Side-chain swaps in a minibinder against a GH18 domain-containing protein

The target is a GH18 domain-containing protein.

Target sequence: MCYTELSQCVVSGGTCDMGASANQVAKNLHDYYSIPYSKIEVTPMIGGNCFPKAQGYIFTLNDVATVSNFAKANGLGGVHFWSLERDNDCPPGAAYWLCNTYGVAGLFGFTKKFLTYFQ

Starting binder: MLRLRAELKNYTIDIDDDGNFYIRAKKSGYSLSVPADVEEALELIQRAVRENKGSFHVEIRPN

Predicted starting complex, target first:
Amino acid sequence: MCYTELSQCVVSGGTCDMGASANQVAKNLHDYYSIPYSKIEVTPMIGGNCFPKAQGYIFTLNDVATVSNFAKANGLGGVHFWSLERDNDCPPGAAYWLCNTYGVAGLFGFTKKFLTYFQ
Amino acid sequence: MLRLRAELKNYTIDIDDDGNFYIRAKKSGYSLSVPADVEEALELIQRAVRENKGSFHVEIRPN
Repeated sequence: MCYTELSQCVVSGGTCDMGASANQVAKNLHDYYSIPYSKIEVTPMIGGNCFPKAQGYIFTLNDVATVSNFAKANGLGGVHFWSLERDNDCPPGAAYWLCNTYGVAGLFGFTKKFLTYFQ
Repeated sequence: MLRLRAELKNYTIDIDDDGNFYIRAKKSGYSLSVPADVEEALELIQRAVRENKGSFHVEIRPN
């Protein structure tokens, strides 16, 4: 999910809470369209970059906790993330489709963080 | 157990609970563990993305 305006997302502290926003989408599918959580999967975009620009609100390591805990508590069908090749920090000016703009998770930092919640 | 998996046209990658990568070439059945040197793993993964014009979505299924 890529958000560039606060009206598009769950707001916390003057910014988009990207984990809560992903969870809200799953909750809306369940609550308003009667889809069981076991048939719902959440697919965050790590770092939160917007196509074609490297902008938008950032999906962070804290958002990993938010999405993972919701999935476990509600029995979601799964969590996916885009993408393994992006799980490294962007240097300045780098193409965002091969790195992420969170920029401080380190090499495979999102993968490692997700693993801590699904063992 | 948790299963983390990523897939492209010609390759699959499984990731175990310890963070080890298991890369398989679909046509040959060739497989390879890419352990402690994570920078080499990234280069291999990104080369596969470029060569296959795709993306490794990581699939995580809670058990």

Every structure and binding effect described here is a computed prediction, not a measurement.

1. Problem: With the starting binder as the parent, what does F21->L/S55->A do? Solution: The mutant ranks far worse and is dropped. Binder F21, on strand 3, lay against target L84 and F108, while binder loop residue S55 hydrogen-bonded to target W82 and E85. The swaps remove an aromatic ring and a hydroxyl, but no reliable complex emerges to show which loss matters.

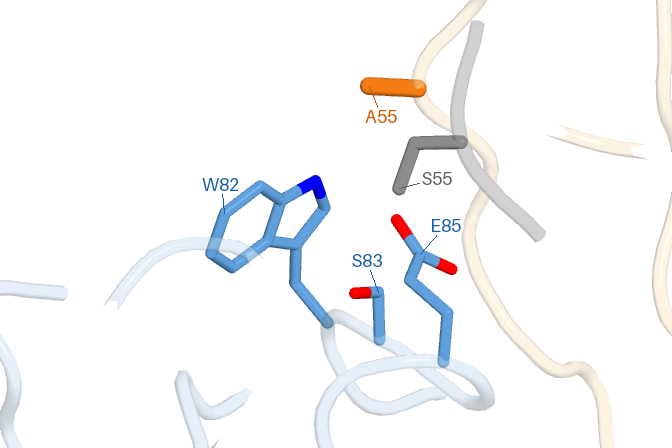
Binder swap S55->A near target W82, S83 and E85, with the old side chain gray, the new one orange and target residues blue. These views use one predicted model apiece and draw its polar contacts as dashes; some don't hold up in repeat predictions, and the text doesn't count them.

2. Problem: How does Q46->Y/F56->H fare? Solution: It underperforms heavily in silico, so the parent stays. Binder helix residue Q46 hydrogen-bonded to the backbone of target E85 and L98, and the backbone of binder loop residue F56 bonded to target L84 and E85. A rigid tyrosine may be unable to copy glutamine's bonds, though the mutant's placement is too uncertain to tell.

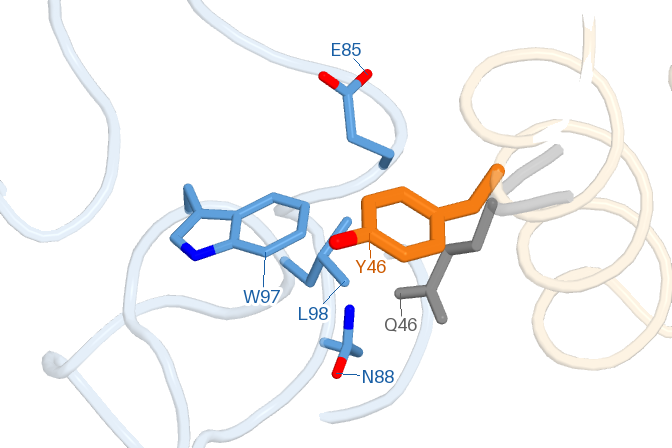
Binder swap Q46->Y, laid onto the parent's pose, with target E85, N88, W97 and L98.

3. Problem: What follows from A41->I/V49->M in the binder helix? Solution: The design ranks far worse and is set aside. Binder A41 touched target F108, and binder V49 touched target E85. Both replacements are larger and could crowd this face of the helix, but without a dependable docking that remains a guess.

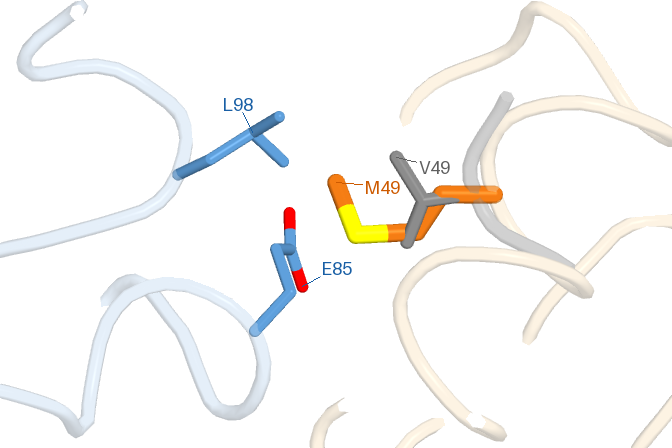
Binder swap V49->M, overlaid on the parent's pose, with target E85 and L98.

4. Problem: Where does L4->I/F56->L rank? Solution: It ranks worse than the parent, which is retained. Binder L4, on strand 1, rested on target L115, and binder F56 met target L84 and E85 through its backbone. Both positions stay hydrophobic, which points to shape as the difficulty, although the new contacts cannot be trusted.

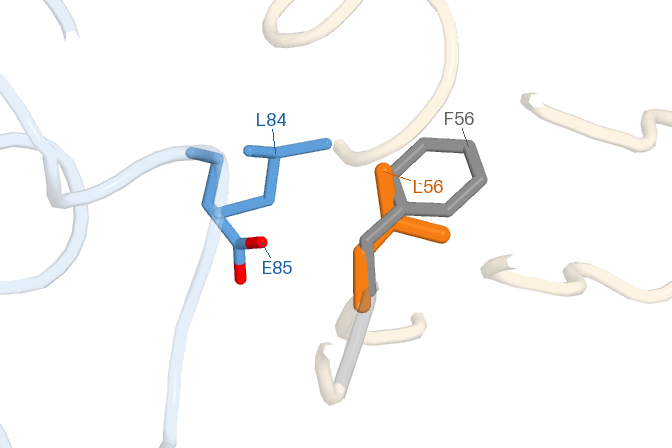
Binder swap F56->L beside target L84 and E85.

5. Problem: What is the effect of A41->I/I45->Y? Solution: This mutant ranks far worse and is discarded. Binder I45 nestled among target L84, E85 and F108, with binder A41 meeting the same F108 one helical turn away. Enlarging both may overfill that space, but no clear binding mode is predicted and neither swap is tested alone.

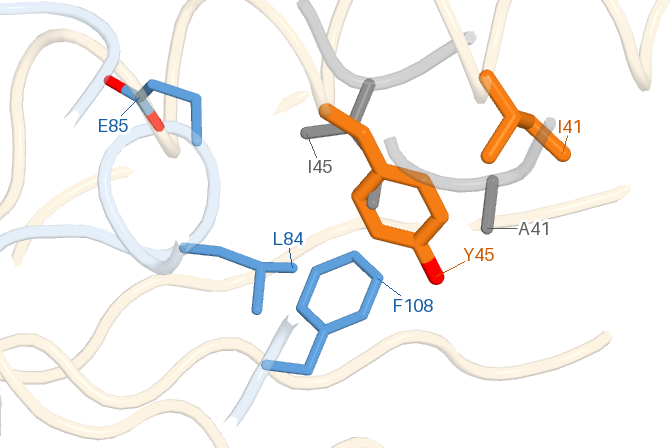
Binder swaps A41->I/I45->Y, superposed on the parent's pose, with target L84, E85 and F108.

6. Problem: How does Q46->K/E59->A compare with the parent? Solution: It ranks about the same and is not adopted. Binder K46, long and able to donate hydrogen bonds like glutamine, keeps the bond to the target L98 backbone and trades target E85 for N88. On strand 4, binder A59 still touches target H80, suggesting that the glutamate's charge is dispensable. Elsewhere, binder A6 reaches target L84, and binder S55 loses its bond to target E85.

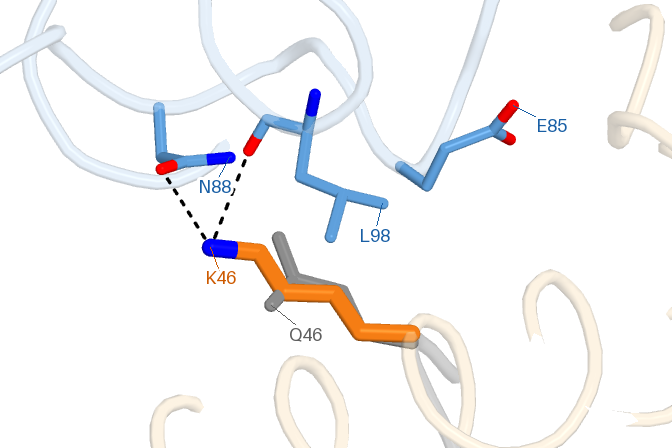
Binder swap Q46->K among target E85, N88 and L98.

7. Problem: What happens with V38->A/H57->L? Solution: The mutant outperforms the parent in silico and replaces it. In the binder helix, V38 only grazed target L107 and F108, whereas A38 settles against both. In the binder loop, H57 touched only target W82, while L57 also covers target H80 and F81. A closer helix and wider nonpolar coverage of these rings could each contribute.

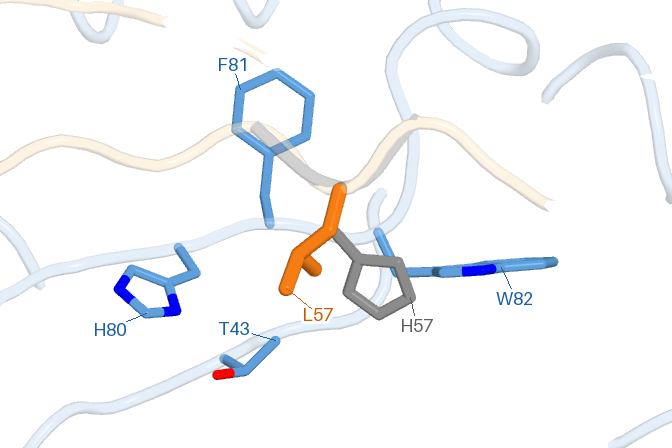
Binder swap H57->L with target T43, H80, F81 and W82.

8. Problem: What does F56->L/L57->A do to the new parent? Solution: It ranks worse, and neither swap is kept. Binder L56 preserves the backbone bonds to target L84 and E85. Binder A57, however, gives up target H80 and W82 and hardly reaches F81, so a methyl group is probably too short here. The bond from binder S55 to target E85 also disappears.

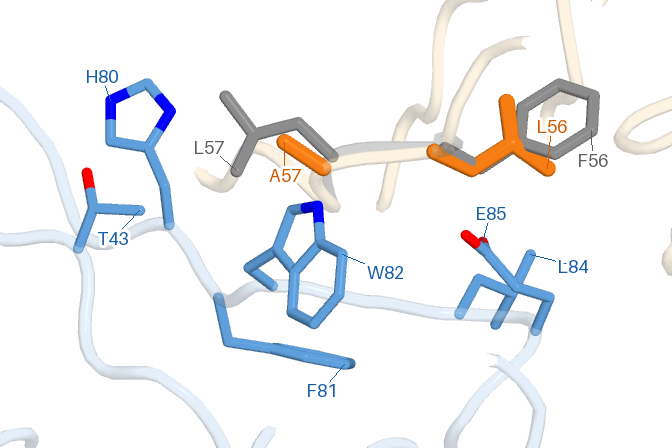
Binder swaps F56->L/L57->A with target T43, H80, F81, W82, L84 and E85.

9. Problem: How does the helix respond to E39->S/L42->Y? Solution: The design underperforms in silico and is dropped. Binder E39 leaned on target L107, which the shorter serine only brushes. Binder Y42 keeps leucine's contacts with target N88, L107 and F108 and adds a hydrogen bond to the target L98 backbone. Lost packing or the ring's bulk may outweigh that bond.

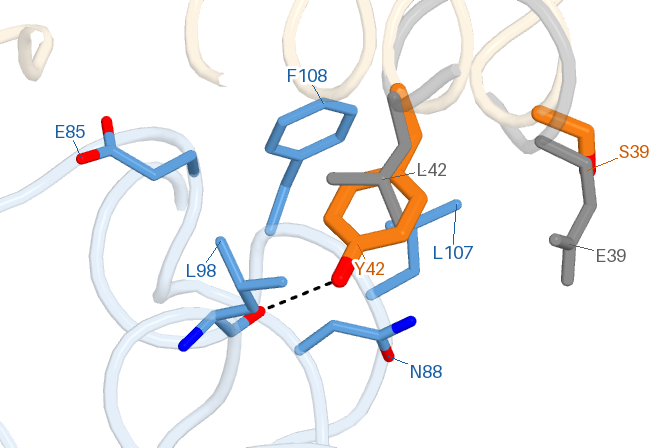
Binder swaps E39->S/L42->Y near target E85, N88, L98, L107 and F108.

10. Problem: What comes of A41->Y/V58->P? Solution: It ranks far worse, leaving the parent in place. Binder V58, on strand 4, paired its backbone with target F81 and packed against target F81 and L84. Proline lacks an amide hydrogen and suits strands poorly, while tyrosine may be too large where binder A41 met target F108. Either could explain why no credible complex is found.

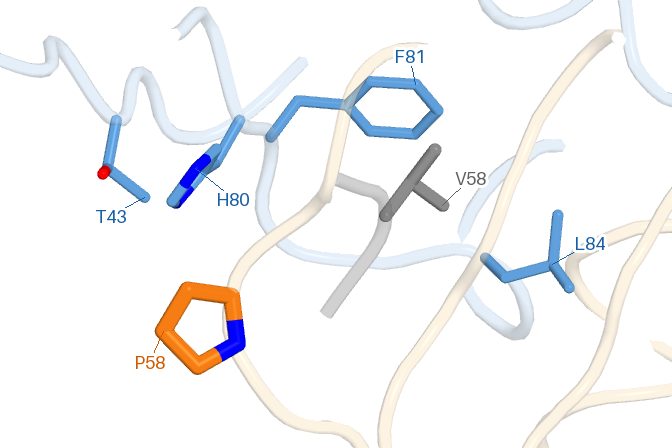
Binder swap V58->P, laid onto the parent's pose, with target T43, H80, F81 and L84.

11. Problem: How does L4->M/L57->V fare? Solution: It ranks better and becomes the parent. Binder M4 touches target T111 and L115 as leucine did, perhaps fitting more easily because it is flexible. Binder V57 retains only target W82, and binder E39 slips off target L107. Meanwhile, binder I60 gains packing on target V79, and the backbones of binder D17 and I60 bond to target Q119 and H80 respectively. The benefit may lie in these indirect changes.

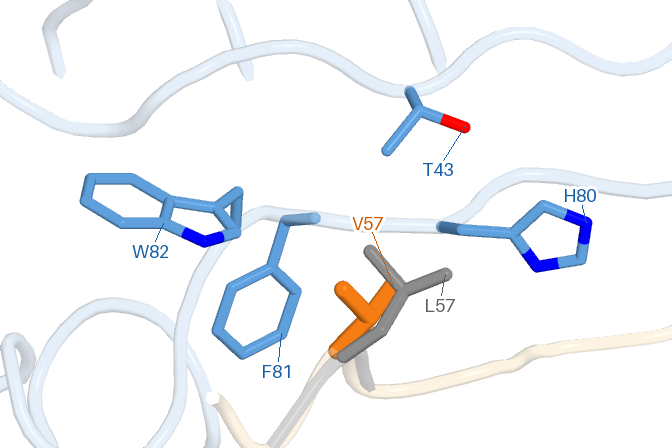
Binder swap L57->V beside target T43, H80, F81 and W82.

12. Problem: Where does I45->L/V58->N rank? Solution: It ranks far worse and is not kept. Binder I45 and V58 together covered target F81, L84 and F108. Asparagine would bring a polar amide to this greasy patch, and leucine shifts the branch point at binder position 45. Both are plausible costs, but the mutant cannot be placed with confidence.

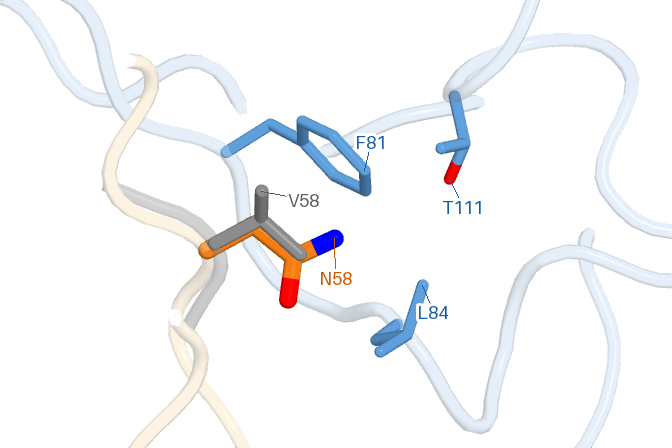
Binder swap V58->N with target F81, L84 and T111.

13. Problem: What does F21->I/V58->A change? Solution: The mutant underperforms in silico, so the parent stands. Binder F21 reached target L84 and F108, but I21 makes no lasting contact. Binder A58 holds its backbone bond and packing with target F81 but loses L84. Binder Q46, V57 and P62 also stop packing against target E85, W82 and F118 respectively, suggesting that the smaller side chains leave the interface underfilled.

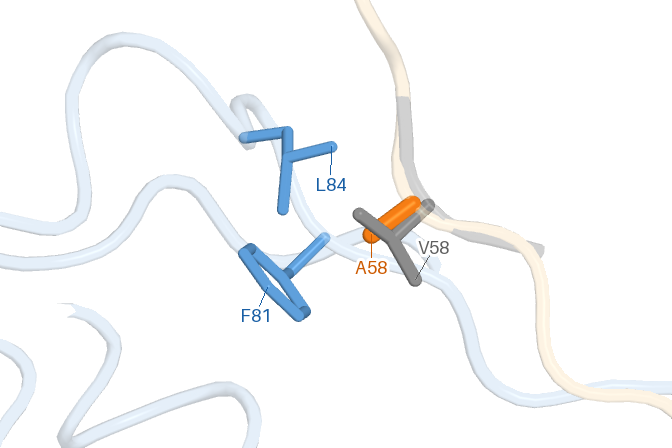
Binder swap V58->A next to target F81 and L84.

14. Problem: What is the result of E39->Y/R50->V? Solution: It ranks far worse and is discarded. Binder helix residues E39 and R50 only skimmed target L107 and L98 respectively. The tyrosine now lies on target L107, the valine has no steady partner, and binder D17 loses its backbone bond to target Q119. These modest changes do not explain so large a drop.

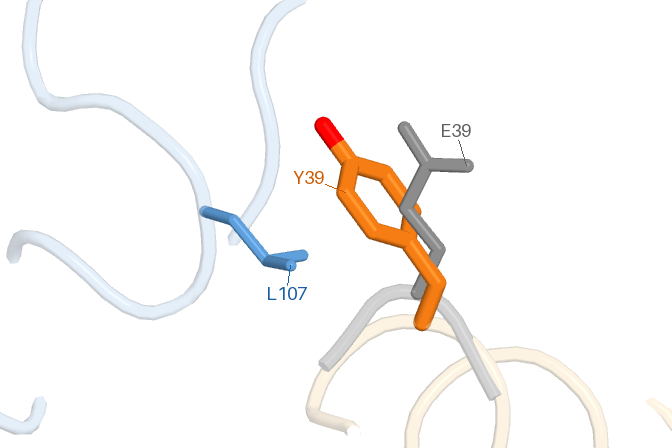
Binder swap E39->Y beside target L107.

15. Problem: How does I13->R/D37->E compare with the parent? Solution: It ranks worse and is set aside. Binder I13, on strand 2, rested on target L84, and binder loop residue D37 grazed target L107. Neither replacement keeps a stable contact, and charged arginine is probably a poor partner for leucine. Binder F56 gains packing on target L84, but binder D17 loses its bond to target Q119, and packing on target V79 and W82 thins.

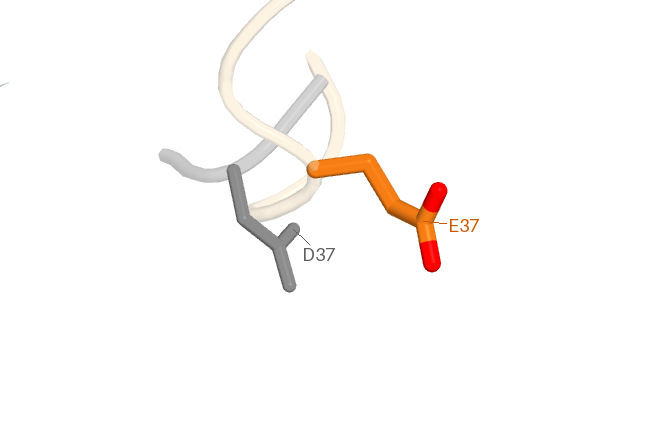
Binder swap D37->E, with the parent laid onto the mutant's pose and no target residue near enough to draw.

16. Problem: What happens with A41->V/V57->L? Solution: The mutant outperforms the parent in silico, and both swaps carry forward. Binder V41 offers target F108 more nonpolar surface than alanine did, and binder L57 spans target H80 as well as W82. Along the helix, binder V49 gains target W97 and L98, and binder R50 gains target L98. This broader packing seems to offset lost hydrogen bonds from binder S55 and I60 to target E85 and H80, and lost packing of binder Q46 on target E85.

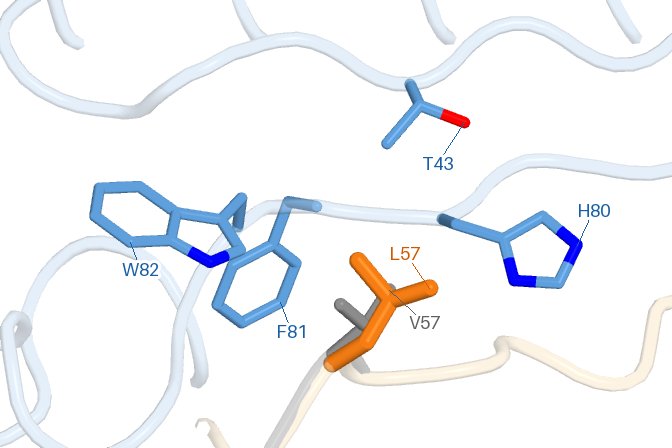
Binder swap V57->L with target T43, H80, F81 and W82.

17. Problem: What follows from A6->V/F56->H? Solution: It underperforms by a wide margin in silico and is dropped. On strand 1, binder V6 presses on target L84, which alanine scarcely reached, and binder Q46 regains packing on target E85. Binder H56 keeps the backbone bond to target L84 but loses the one to E85. Phenylalanine may help shape this loop, since every mutant replacing it ranks worse, though always alongside another swap.

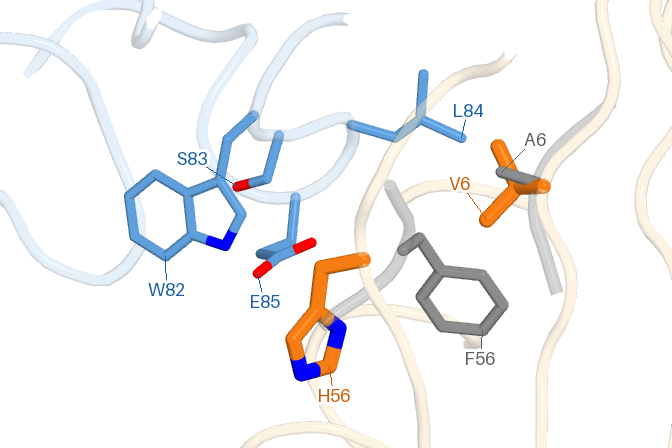
Binder swaps A6->V/F56->H near target W82, S83, L84 and E85.

18. Problem: How does I45->E/S55->A fare? Solution: It ranks about level with the parent, which stays. Binder E45 keeps isoleucine's contacts with target L84, E85 and F108 and adds a hydrogen bond to the target E85 backbone, perhaps compensating for its charge. Binder A55 still touches target W82 but cannot hydrogen-bond to it. That tolerance hints that F21->L was the costlier swap in the first mutant, although the parents differ.

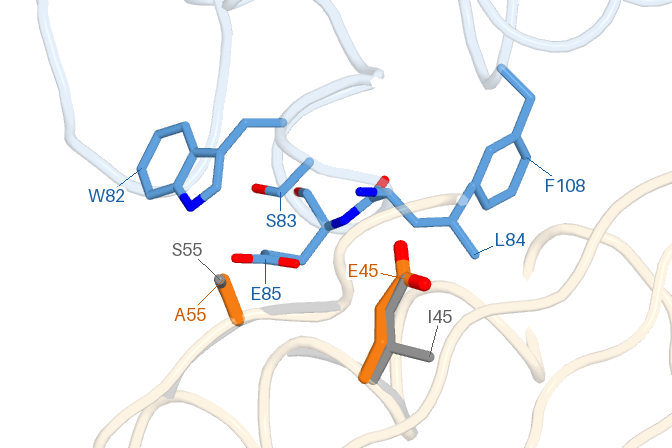
Binder swaps I45->E/S55->A with target W82, S83, L84, E85 and F108.

19. Problem: What is the effect of M4->Q/D17->N? Solution: The mutant ranks far worse and is not adopted. Binder M4 lay across target T111, F114 and L115, whereas Q4 keeps only L115. In its loop, binder N17 preserves aspartate's contacts with target Q119. Binder R3 lets go of target L115 and F118, while binder L57 gains target F81 and binder R61 forms a salt bridge with target E41. The likeliest cost is polar glutamine facing a largely nonpolar stretch of target helix.

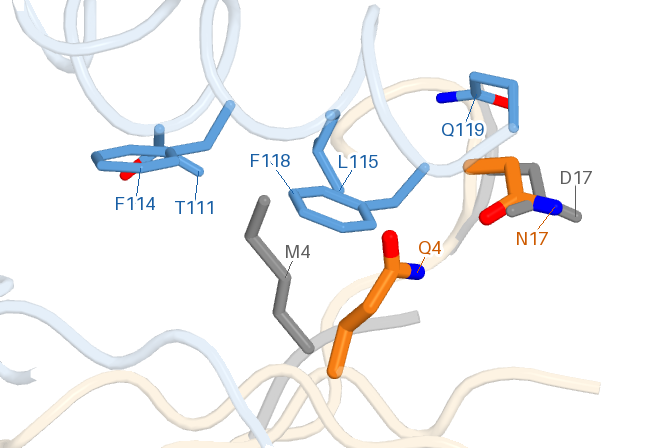
Binder swaps M4->Q/D17->N with target T111, F114, L115, F118 and Q119.

The best design overall is mutant 16. It carries L4->M/V38->A/A41->V/H57->L, ranks far better than the starting binder and has a confidently predicted interface.

Final binder: MLRMRAELKNYTIDIDDDGNFYIRAKKSGYSLSVPADAEEVLELIQRAVRENKGSFLVEIRPN

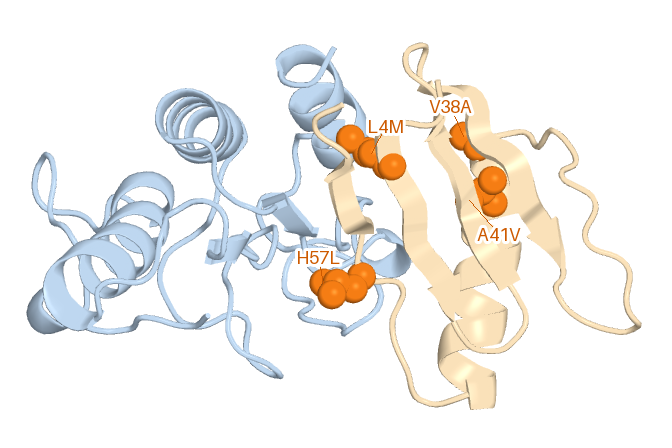
The final complex, with the target pale blue, the binder pale orange and side chains that differ from the start as orange spheres.

The predictions favor a binder that pairs its backbone with the target and covers the surrounding nonpolar surface. Binder F56, V58 and I60 make the backbone bonds to target L84, F81 and V79. The preferred side chains are phenylalanine at binder position 56, leucine or valine at 57 against target W82, and valine at 58. Binder M4 supplies a flexible hydrophobic chain for target T111, F114 and L115, while binder I13 and F21 cover target L84 and F108.

On the binder helix, the predictions favor compact residues at 38 and 41 and leucine at 42, facing the patch formed by target L107 and F108. Binder position 45 accepts isoleucine or glutamate, 46 suits a long hydrogen-bond donor such as glutamine or lysine, and valine at 49 meets target W97 and L98. Alanine appears tolerable at binder positions 55 and 59.

Because the swaps come in pairs, the warnings are inferences. The predictions argue against polar residues at binder positions 4 and 13, losing phenylalanine at 21 or 56, anything larger than valine at 41, alanine at 57, and proline, asparagine or alanine at 58. An added hydrogen bond or salt bridge does not ensure a better rank when existing packing is lost.